Mutating a minibinder against a PaaI-like thioesterase

The surface this binder covered was a stretch of beta sheet with an exposed edge, flanked by a short helix and several loops, where hydrophobic side chains lay among charged ones. It belonged to a bacterial PaaI-like acyl-coenzyme A thioesterase. Every structure and every effect on binding described here was computed, not measured.

Target sequence: MSRVDPKSTKPSESFPDVRALLESIPYAVTIGVKPFFMGEEFTLILPYSQDNIGNPTLPALHGGCVGGMMEVCAIAQLIMSNPEGTYPKPIGINIDYLRRGKPVETYARAQIFKQGSRVANVRVRAWQENFDSPIATLHGHFLTT

Starting binder, 84 residues: HEPGLETVRVYLLRADLKDINPEYADLDKAVDALQEELDQFIAEDGEGVASIVVSKAKDGVTIKIRAKDPRRTAFRVIRRIYRQ

The two are predicted to dock like this:
């Protein structure tokens, strides 16, 4: 196949479009998540920052930032998969915090399990060192119409 | 996982590179600096890594990783870049 500009192909038309998408999602800028693609897999990184430690006596933490990061990840993935739809609204979200986050970078990746005409079922995992050993998972249903 | 060499490409945006180092807004400088950093990564921790090549893309950089486990290597590369 002919080489194509990876910034202008699926699932996003370009990286600048993904950055603008993230800036339109509440909390994405505040949390400081950044996008990247590994092949075609959209991934968020929350870089480690001493500003994210705001209260050094509460390393526990991270739970609010990690939960917010996972929700942002789900919303971004849903918008990219159906850009003609409305902004996804959470109907029900369950978050499992499996391990205490370390003071290092955190990653998140979403998987859409079912995308119906009105409701999408999305799962997100957040991890630090090992994708197969996530520190948190999110299971959510989102209204997409 | 196959035991042979496989390839993965990682894409990073100029805007996010600039947040790491303001000089990376110039993608030619970003490519040169990242290539030097990742050559050091290979020398220090590059078991199973055949090559890592940084190249300029439209609005960022592409990092092509050829390795026995290129996805694991990609995460280690991203970690190193963001911990500068």
């Amino acid at each position: 196949m002919s080489r194509v500009d990876p910034k202008s192909t699926k699932p996003s038309e370009s990286f600048p479009d993904v950055r603008a998408l993230l800036e339109s999602i509440p909390y994405a800028v505040t949390i400081g998540v950044k996008p990247f693609f590994m092949g075609e897999e959209f991934t968020l990184i929350l870089p480690y920052s001493q500003d994210n430690i705001g209260n050094p006596t509460l390393p526990a933490l991270h739970g609010g930032c990690v939960g917010g990061m996972m929700e942002v990840c789900a919303i971004a993935q849903l918008i990219m998969s159906n850009p003609e739809g409305t902004y996804p609204k959470p109907i029900g979200i369950n978050i499992d915090y499996l391990r205490r986050g370390k003071p290092v970078e955190t990653y998140a990746r979403a998987q859409i399990f079912k995308q119906g005409s009105r409701v999408a079922n999305v799962r997100v995992r957040a991890w630090q060192e090992n994708f197969d050993s996530p520190i948190a998972t999110l299971h959510g249903h989102f209204l997409t119409t | 996982h196959e035991p042979g060499l496989e390839t993965v490409r990682v894409y990073l945006l100029r805007a996010d590179l600039k947040d790491i180092n303001p000089e990376y807004a110039d993608l030619d400088k970003a490519v040169d600096a990242l290539q030097e950093e990742l050559d050091q990564f290979i020398a220090e921790d590059g078991e199973g890594v055949a090559s890592i090549v940084v190249s300029k893309a439209k609005d960022g950089v592409t990092i092509k990783i050829r390795a026995k486990d290129p996805r694991r290597t990609a995460f280690r590369v991203i970690r190193r870049i963001y911990r500068q």

The binder's first strand paired with the target's backbone at F37 and G39. Its first helix faced the target's R19 and K34, and its third helix lay across the sheet, reaching the target's E105. Each variant was made from the best design so far, and its mutations were carried forward only if it improved on that design.

Variant 1. L12A shortened a leucine in the first strand that only grazed the target's F36. The modelled interaction got weaker, and the binder could no longer be placed with confidence. So slight a contact hardly explains that; the leucine may have supported the binder's own fold.

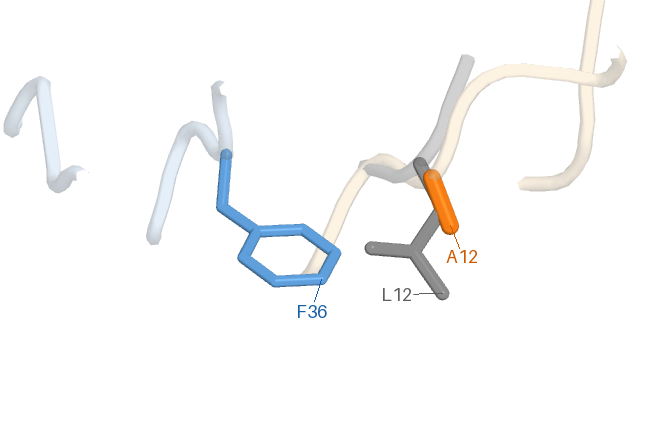
L12A beside the target's F36, with the old side chain in gray, the new one in orange and the target's residues in blue. The close-ups each come from a single predicted structure, whose polar contacts are dashed; the text counts only contacts that most of the models share.

Variant 2. R71L and F75V changed two residues in the third helix that both rested on the target's M38, with F75 also reaching its Y107 and W127. Together they were predicted to diminish binding. No reliable pose emerged, and the lost charge, the lost ring or both could have been responsible.

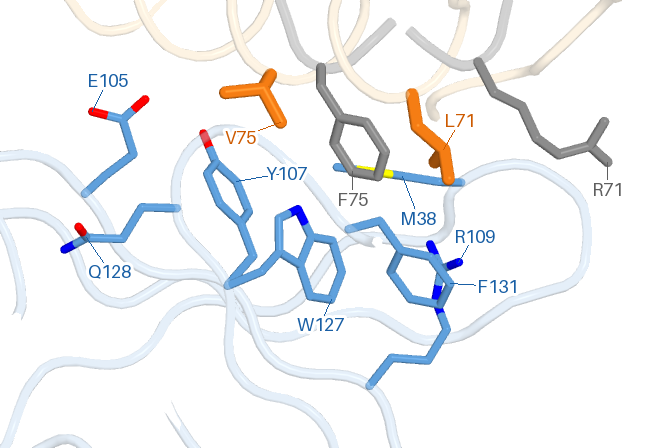
R71L and F75V near the target's M38, Y107 and W127.

Variant 3. D19K reversed the charge of an aspartate in the first helix that formed salt bridges with the target's R19 and K34. Predicted binding diminished, leaving the binder's position uncertain. Those two positive side chains probably repelled the lysine.

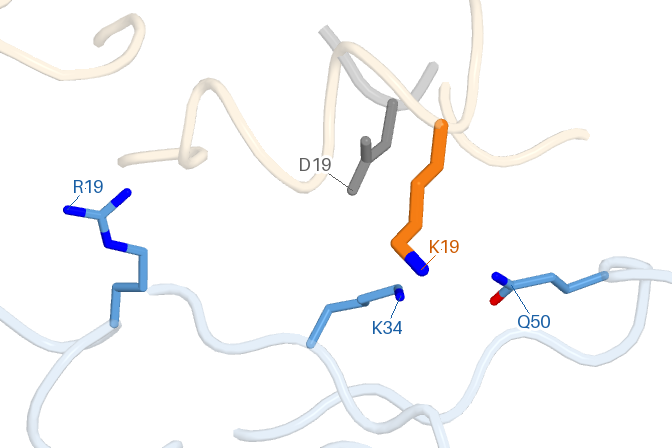
D19K with the target's R19, K34 and Q50.

Variant 4. L12F enlarged the leucine that skimmed the target's F36, while D16N neutralized a first-helix aspartate that paired with the target's R19 and touched its P35. The result was a weaker modelled interaction, without a dependable pose. Either crowding or a lost salt bridge could account for it.

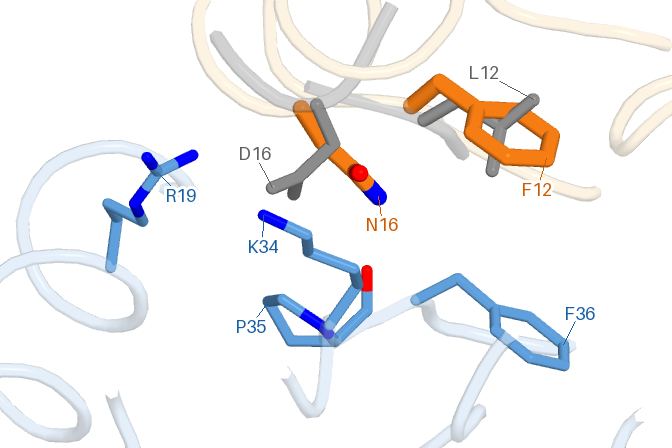
L12F and D16N laid onto the earlier design's pose, near the target's R19, K34, P35 and F36.

Variant 5. Y82Q replaced a third-helix tyrosine lying against the target's K34, I45 and P47. This was predicted to diminish binding, and no trustworthy placement remained. Glutamine probably could not cover that largely nonpolar patch as a flat ring did.

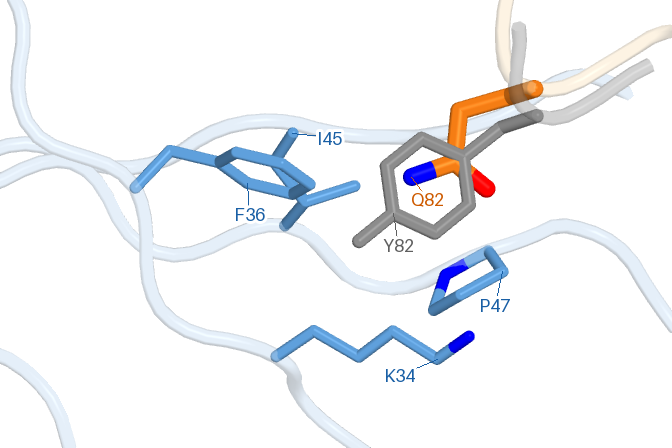
Y82Q with the target's K34, F36, I45 and P47.

Variant 6. D59K flipped the charge of a loop residue touching the target's P16. The modelled interaction stayed about the same. Lysine kept that contact, and the binder's L13 picked up one with the target's R19. Charge seemed to matter little beside an uncharged proline.

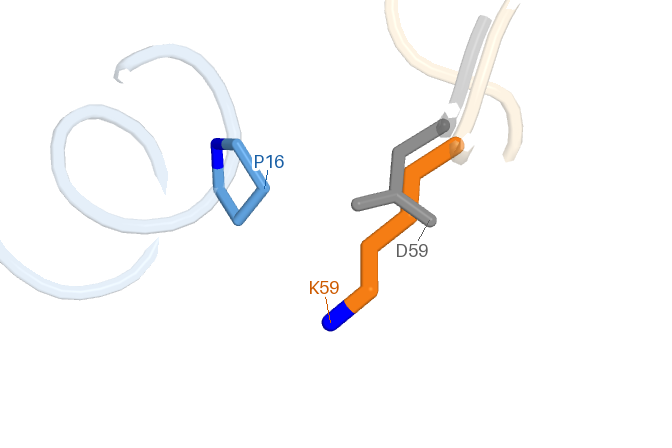
D59K next to the target's P16.

Variant 7. R9N and V10I altered the first strand, where R9 made a backbone hydrogen bond to the target's G39 and V10 brushed its F36 and F37. Predicted binding held steady. Both contacts survived, as might be expected for a backbone bond and a conservative swap. Elsewhere, the binder's Y11 stopped packing against the target's F37, and D19 lost its salt bridge to the target's R19.

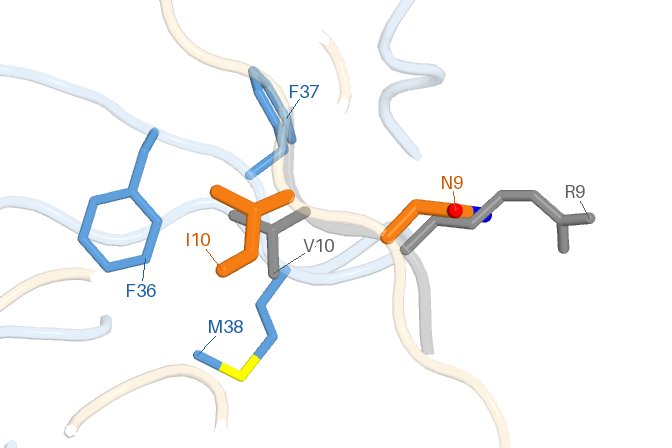
R9N and V10I along the target's F36, F37 and M38.

Variant 8. A15E put an acid in the first helix, where alanine touched the target's R19. It made no clear difference to the modelled interaction. The glutamate leaned on the arginine without forming a salt bridge, so the nearby opposite charges apparently added little.

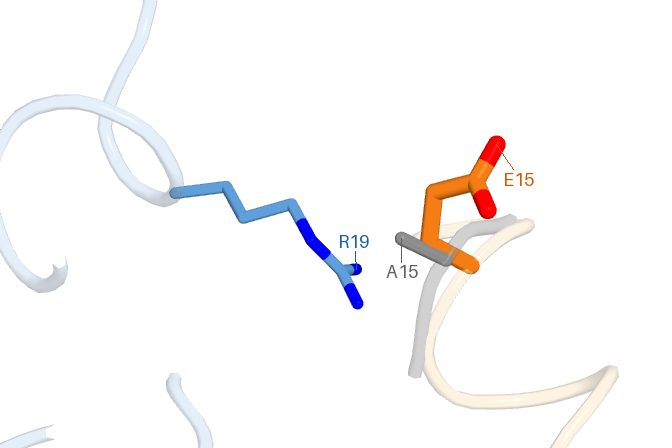
A15E beside the target's R19.

Variant 9. Y11F removed the hydroxyl from a first-strand tyrosine that met the target's F37 through both packing and a backbone hydrogen bond. A57D changed a second-strand residue with no lasting target contact. Predicted binding was essentially unchanged. F11 kept the backbone bond but not the packing, and D57 stayed off the interface, suggesting that the hydroxyl was dispensable.

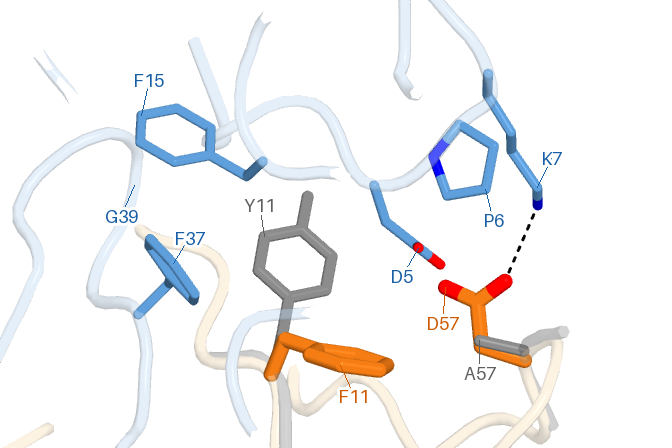
Y11F and A57D, with target residues including F15, F37 and G39.

Variant 10. L12I reshaped the leucine that lightly touched the target's F36. The modelled interaction was about as strong as before, although isoleucine made no steady contact with the target. Set beside L12A, this suggested that hydrophobic bulk here mattered more than touching F36.

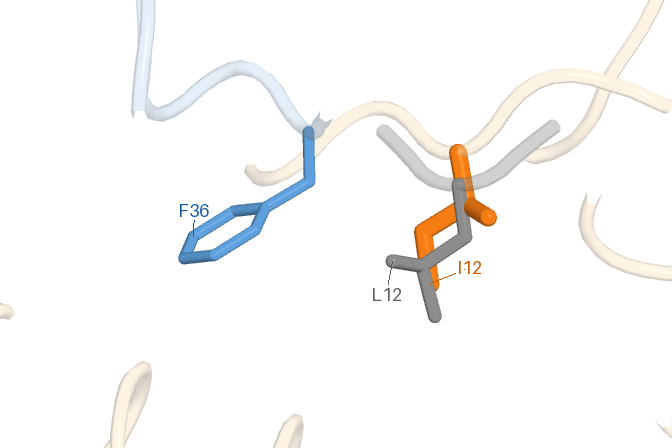
L12I near the target's F36.

Variant 11. L13F put a ring in the first strand, where leucine rested against the target's F15. The modelled interaction got much stronger, making this the best design so far. Phenylalanine reached the target's F15, R19, P35 and F37, probably filling the space between helix and sheet more completely. The binder's D16 also gained a salt bridge to the target's K34. The losses seemed affordable: Y11 and F75 stopped packing against the target's F37 and Y107, respectively, and D19 gave up its bridge to the target's R19.

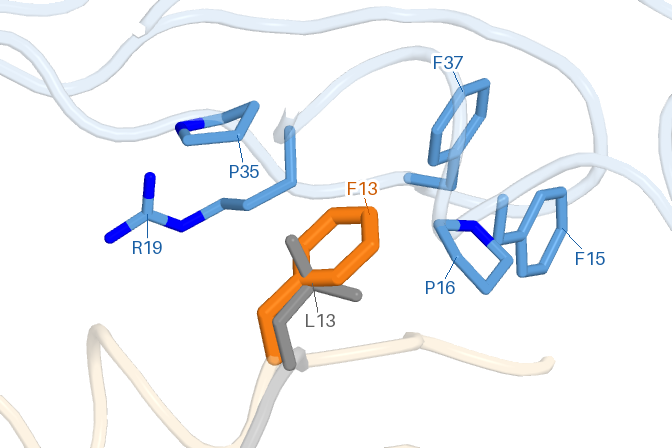
L13F among the target's F15, P16, R19, P35 and F37.

Variant 12. D16W replaced the aspartate bridging the target's R19 and K34, and F75W enlarged the ring on its M38 and W127. The pair was predicted to diminish binding sharply. The binder adopted a different pose, with W16 against the target's Y97, L98 and R99, and W75 against its Y27, I31, G67 and G68. Lost salt bridges, excess bulk or both may have disfavored the original site.

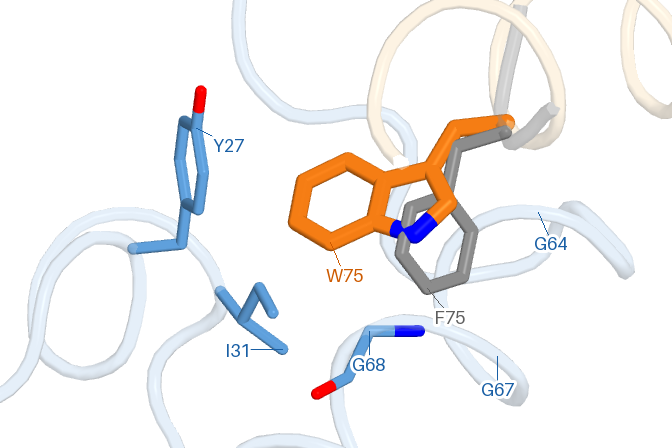
F75W near the target's Y27, I31, G67 and G68, with the earlier binder laid onto this variant's pose.

Variant 13. Y11T replaced a tyrosine that touched the target's F15 and bonded to its F37 backbone, while F13L removed the ring nestled among the target's F15, R19, P35 and F37. The modelled interaction got far weaker. T11 kept both contacts, but L13 only skimmed R19 and P35. Undoing L13F probably explained much of the drop, though threonine may have contributed.

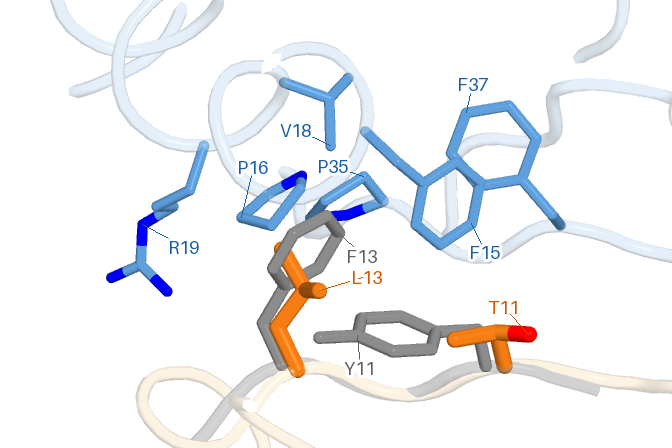
Y11T and F13L with the target's F15, V18, R19, P35 and F37.

Variant 14. Y82W enlarged the third-helix ring sitting on the target's I45 and P47. Predicted binding diminished, even though tryptophan kept both contacts and added the target's K34. The contacts do not explain this, but with glutamine also faring poorly, tyrosine's size and shape may have suited the patch.

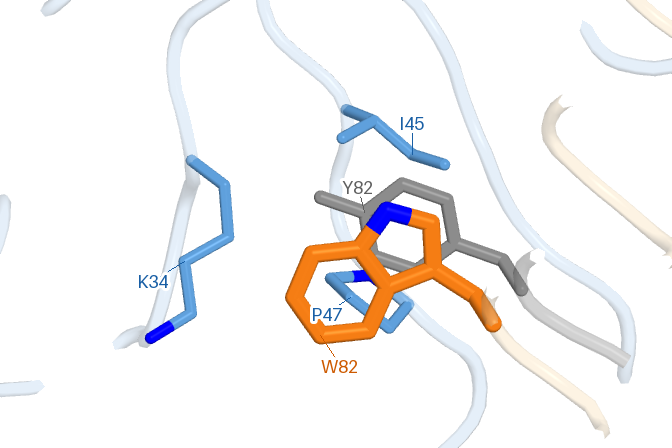
Y82W against the target's K34, I45 and P47.

Variant 15. F75Q exchanged the phenylalanine on the target's M38 and W127 for a polar side chain. It was predicted to boost binding and was carried forward alongside L13F. Glutamine lay against the target's Y107 and hydrogen-bonded to its W127 and the backbone of Q128 and E129, while the binder's I78 lost touch with Y107. The amide probably satisfied polar groups that phenylalanine, valine and tryptophan could not engage in the same way.

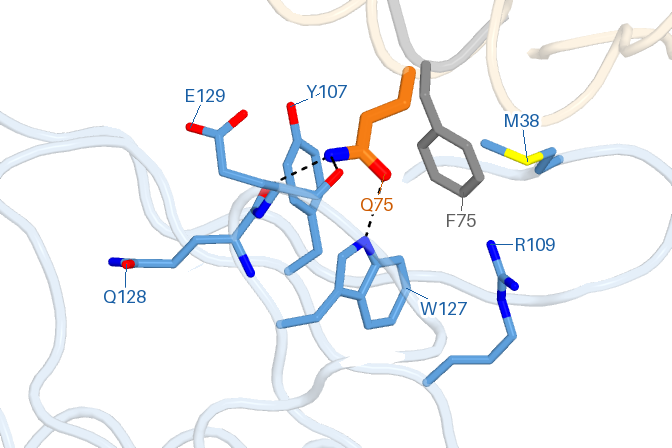
F75Q with the target's M38, Y107, W127, Q128 and E129.

Variant 16. Y11G stripped the side chain from the residue whose backbone bonded to the target's F37. A much weaker modelled interaction followed. The bond persisted, and the binder's F13 gained contact with the target's F15 as L12 lost the target's F36. Glycine's flexibility may have loosened a strand that tyrosine or phenylalanine kept in shape.

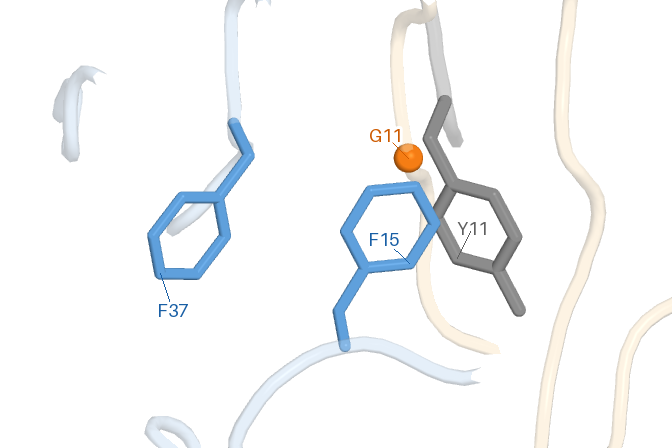
Y11G beside the target's F15 and F37.

Variant 17. A33L changed a second-helix alanine with no regular target contact, and A74G trimmed a third-helix alanine touching the target's M38. The modelled interaction got stronger, so both joined the best design so far. L33 stayed off the interface, G74 only brushed M38, and the binder's V10 now packed against that methionine. Glycine may have let the surfaces settle differently, or leucine may have steadied the fold; neither was tested alone.

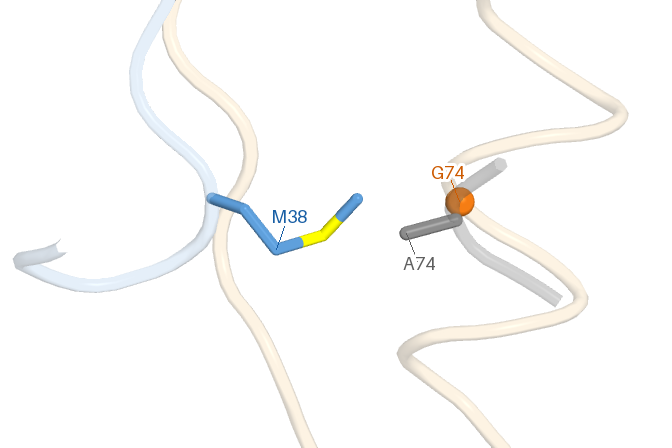
A74G next to the target's M38.

Variant 18. A15D placed a short acid where the first-helix alanine met the target's R19. Predicted binding barely moved. Aspartate formed a salt bridge with R19, while the binder's Y82 lost contact with the target's K34. An exposed charge pair may gain little over each partner's interactions with water.

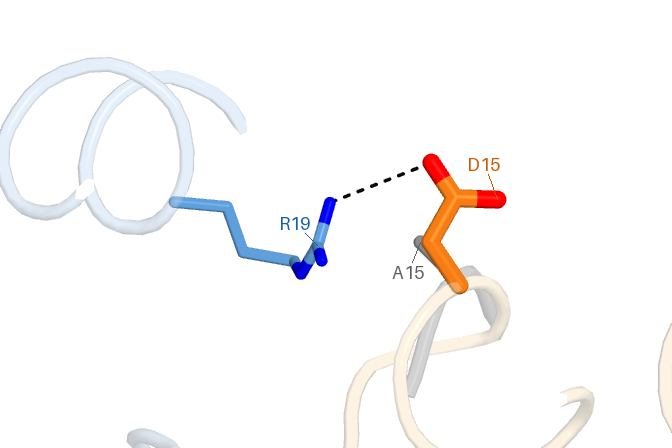
A15D beside the target's R19.

Variant 19. R9N changed the strand residue bonded to the backbone of the target's G39, and K18A shortened a first-helix lysine with no persistent target contact. The modelled interaction remained much the same. N9 kept the backbone bond, A18 stayed clear of the target, and the binder's I78 regained the target's Y107. Neither positive charge appeared necessary.

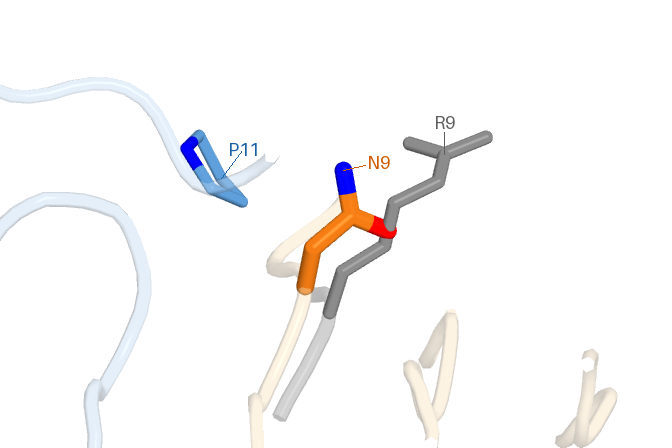
R9N with the target's P11.

The best design overall was variant 17, which carried L13F, A33L, A74G and F75Q. Its interface was predicted with confidence, and its modelled interaction was much stronger than that of the starting binder.

Final sequence: HEPGLETVRVYLFRADLKDINPEYADLDKAVDLLQEELDQFIAEDGEGVASIVVSKAKDGVTIKIRAKDPRRTGQRVIRRIYRQ

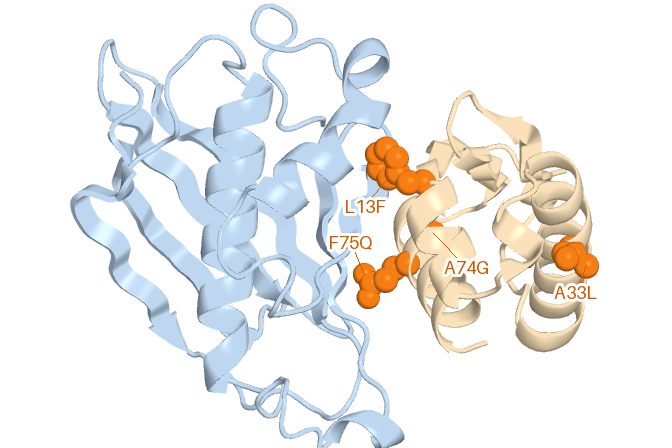
The whole final complex, with the target in pale blue, the binder in pale orange and the side chains that differ from the start as orange spheres.

Against this target, the predictions favored a binder strand paired with the sheet edge at F37 and G39. Along that strand they preferred phenylalanine at position 13, reaching between the target's helix and sheet, leucine or isoleucine at 12, and an aromatic residue at 11. In the first helix they favored aspartate at 19, and probably at 16, facing the target's K34 and R19. In the third helix they favored glutamine at 75 for hydrogen bonds around the target's W127, and tyrosine at 82 over its I45 and P47. Glycine at 74 and leucine at 33 were supported only as a pair.

Binder positions 9, 15 and 59 tolerated the substitutions tried, and even a new salt bridge at 15 brought no clear predicted gain. The predictions argued against glycine at 11, alanine at 12, lysine at 19, glutamine or tryptophan at 82, and tryptophans at 16 and 75 together.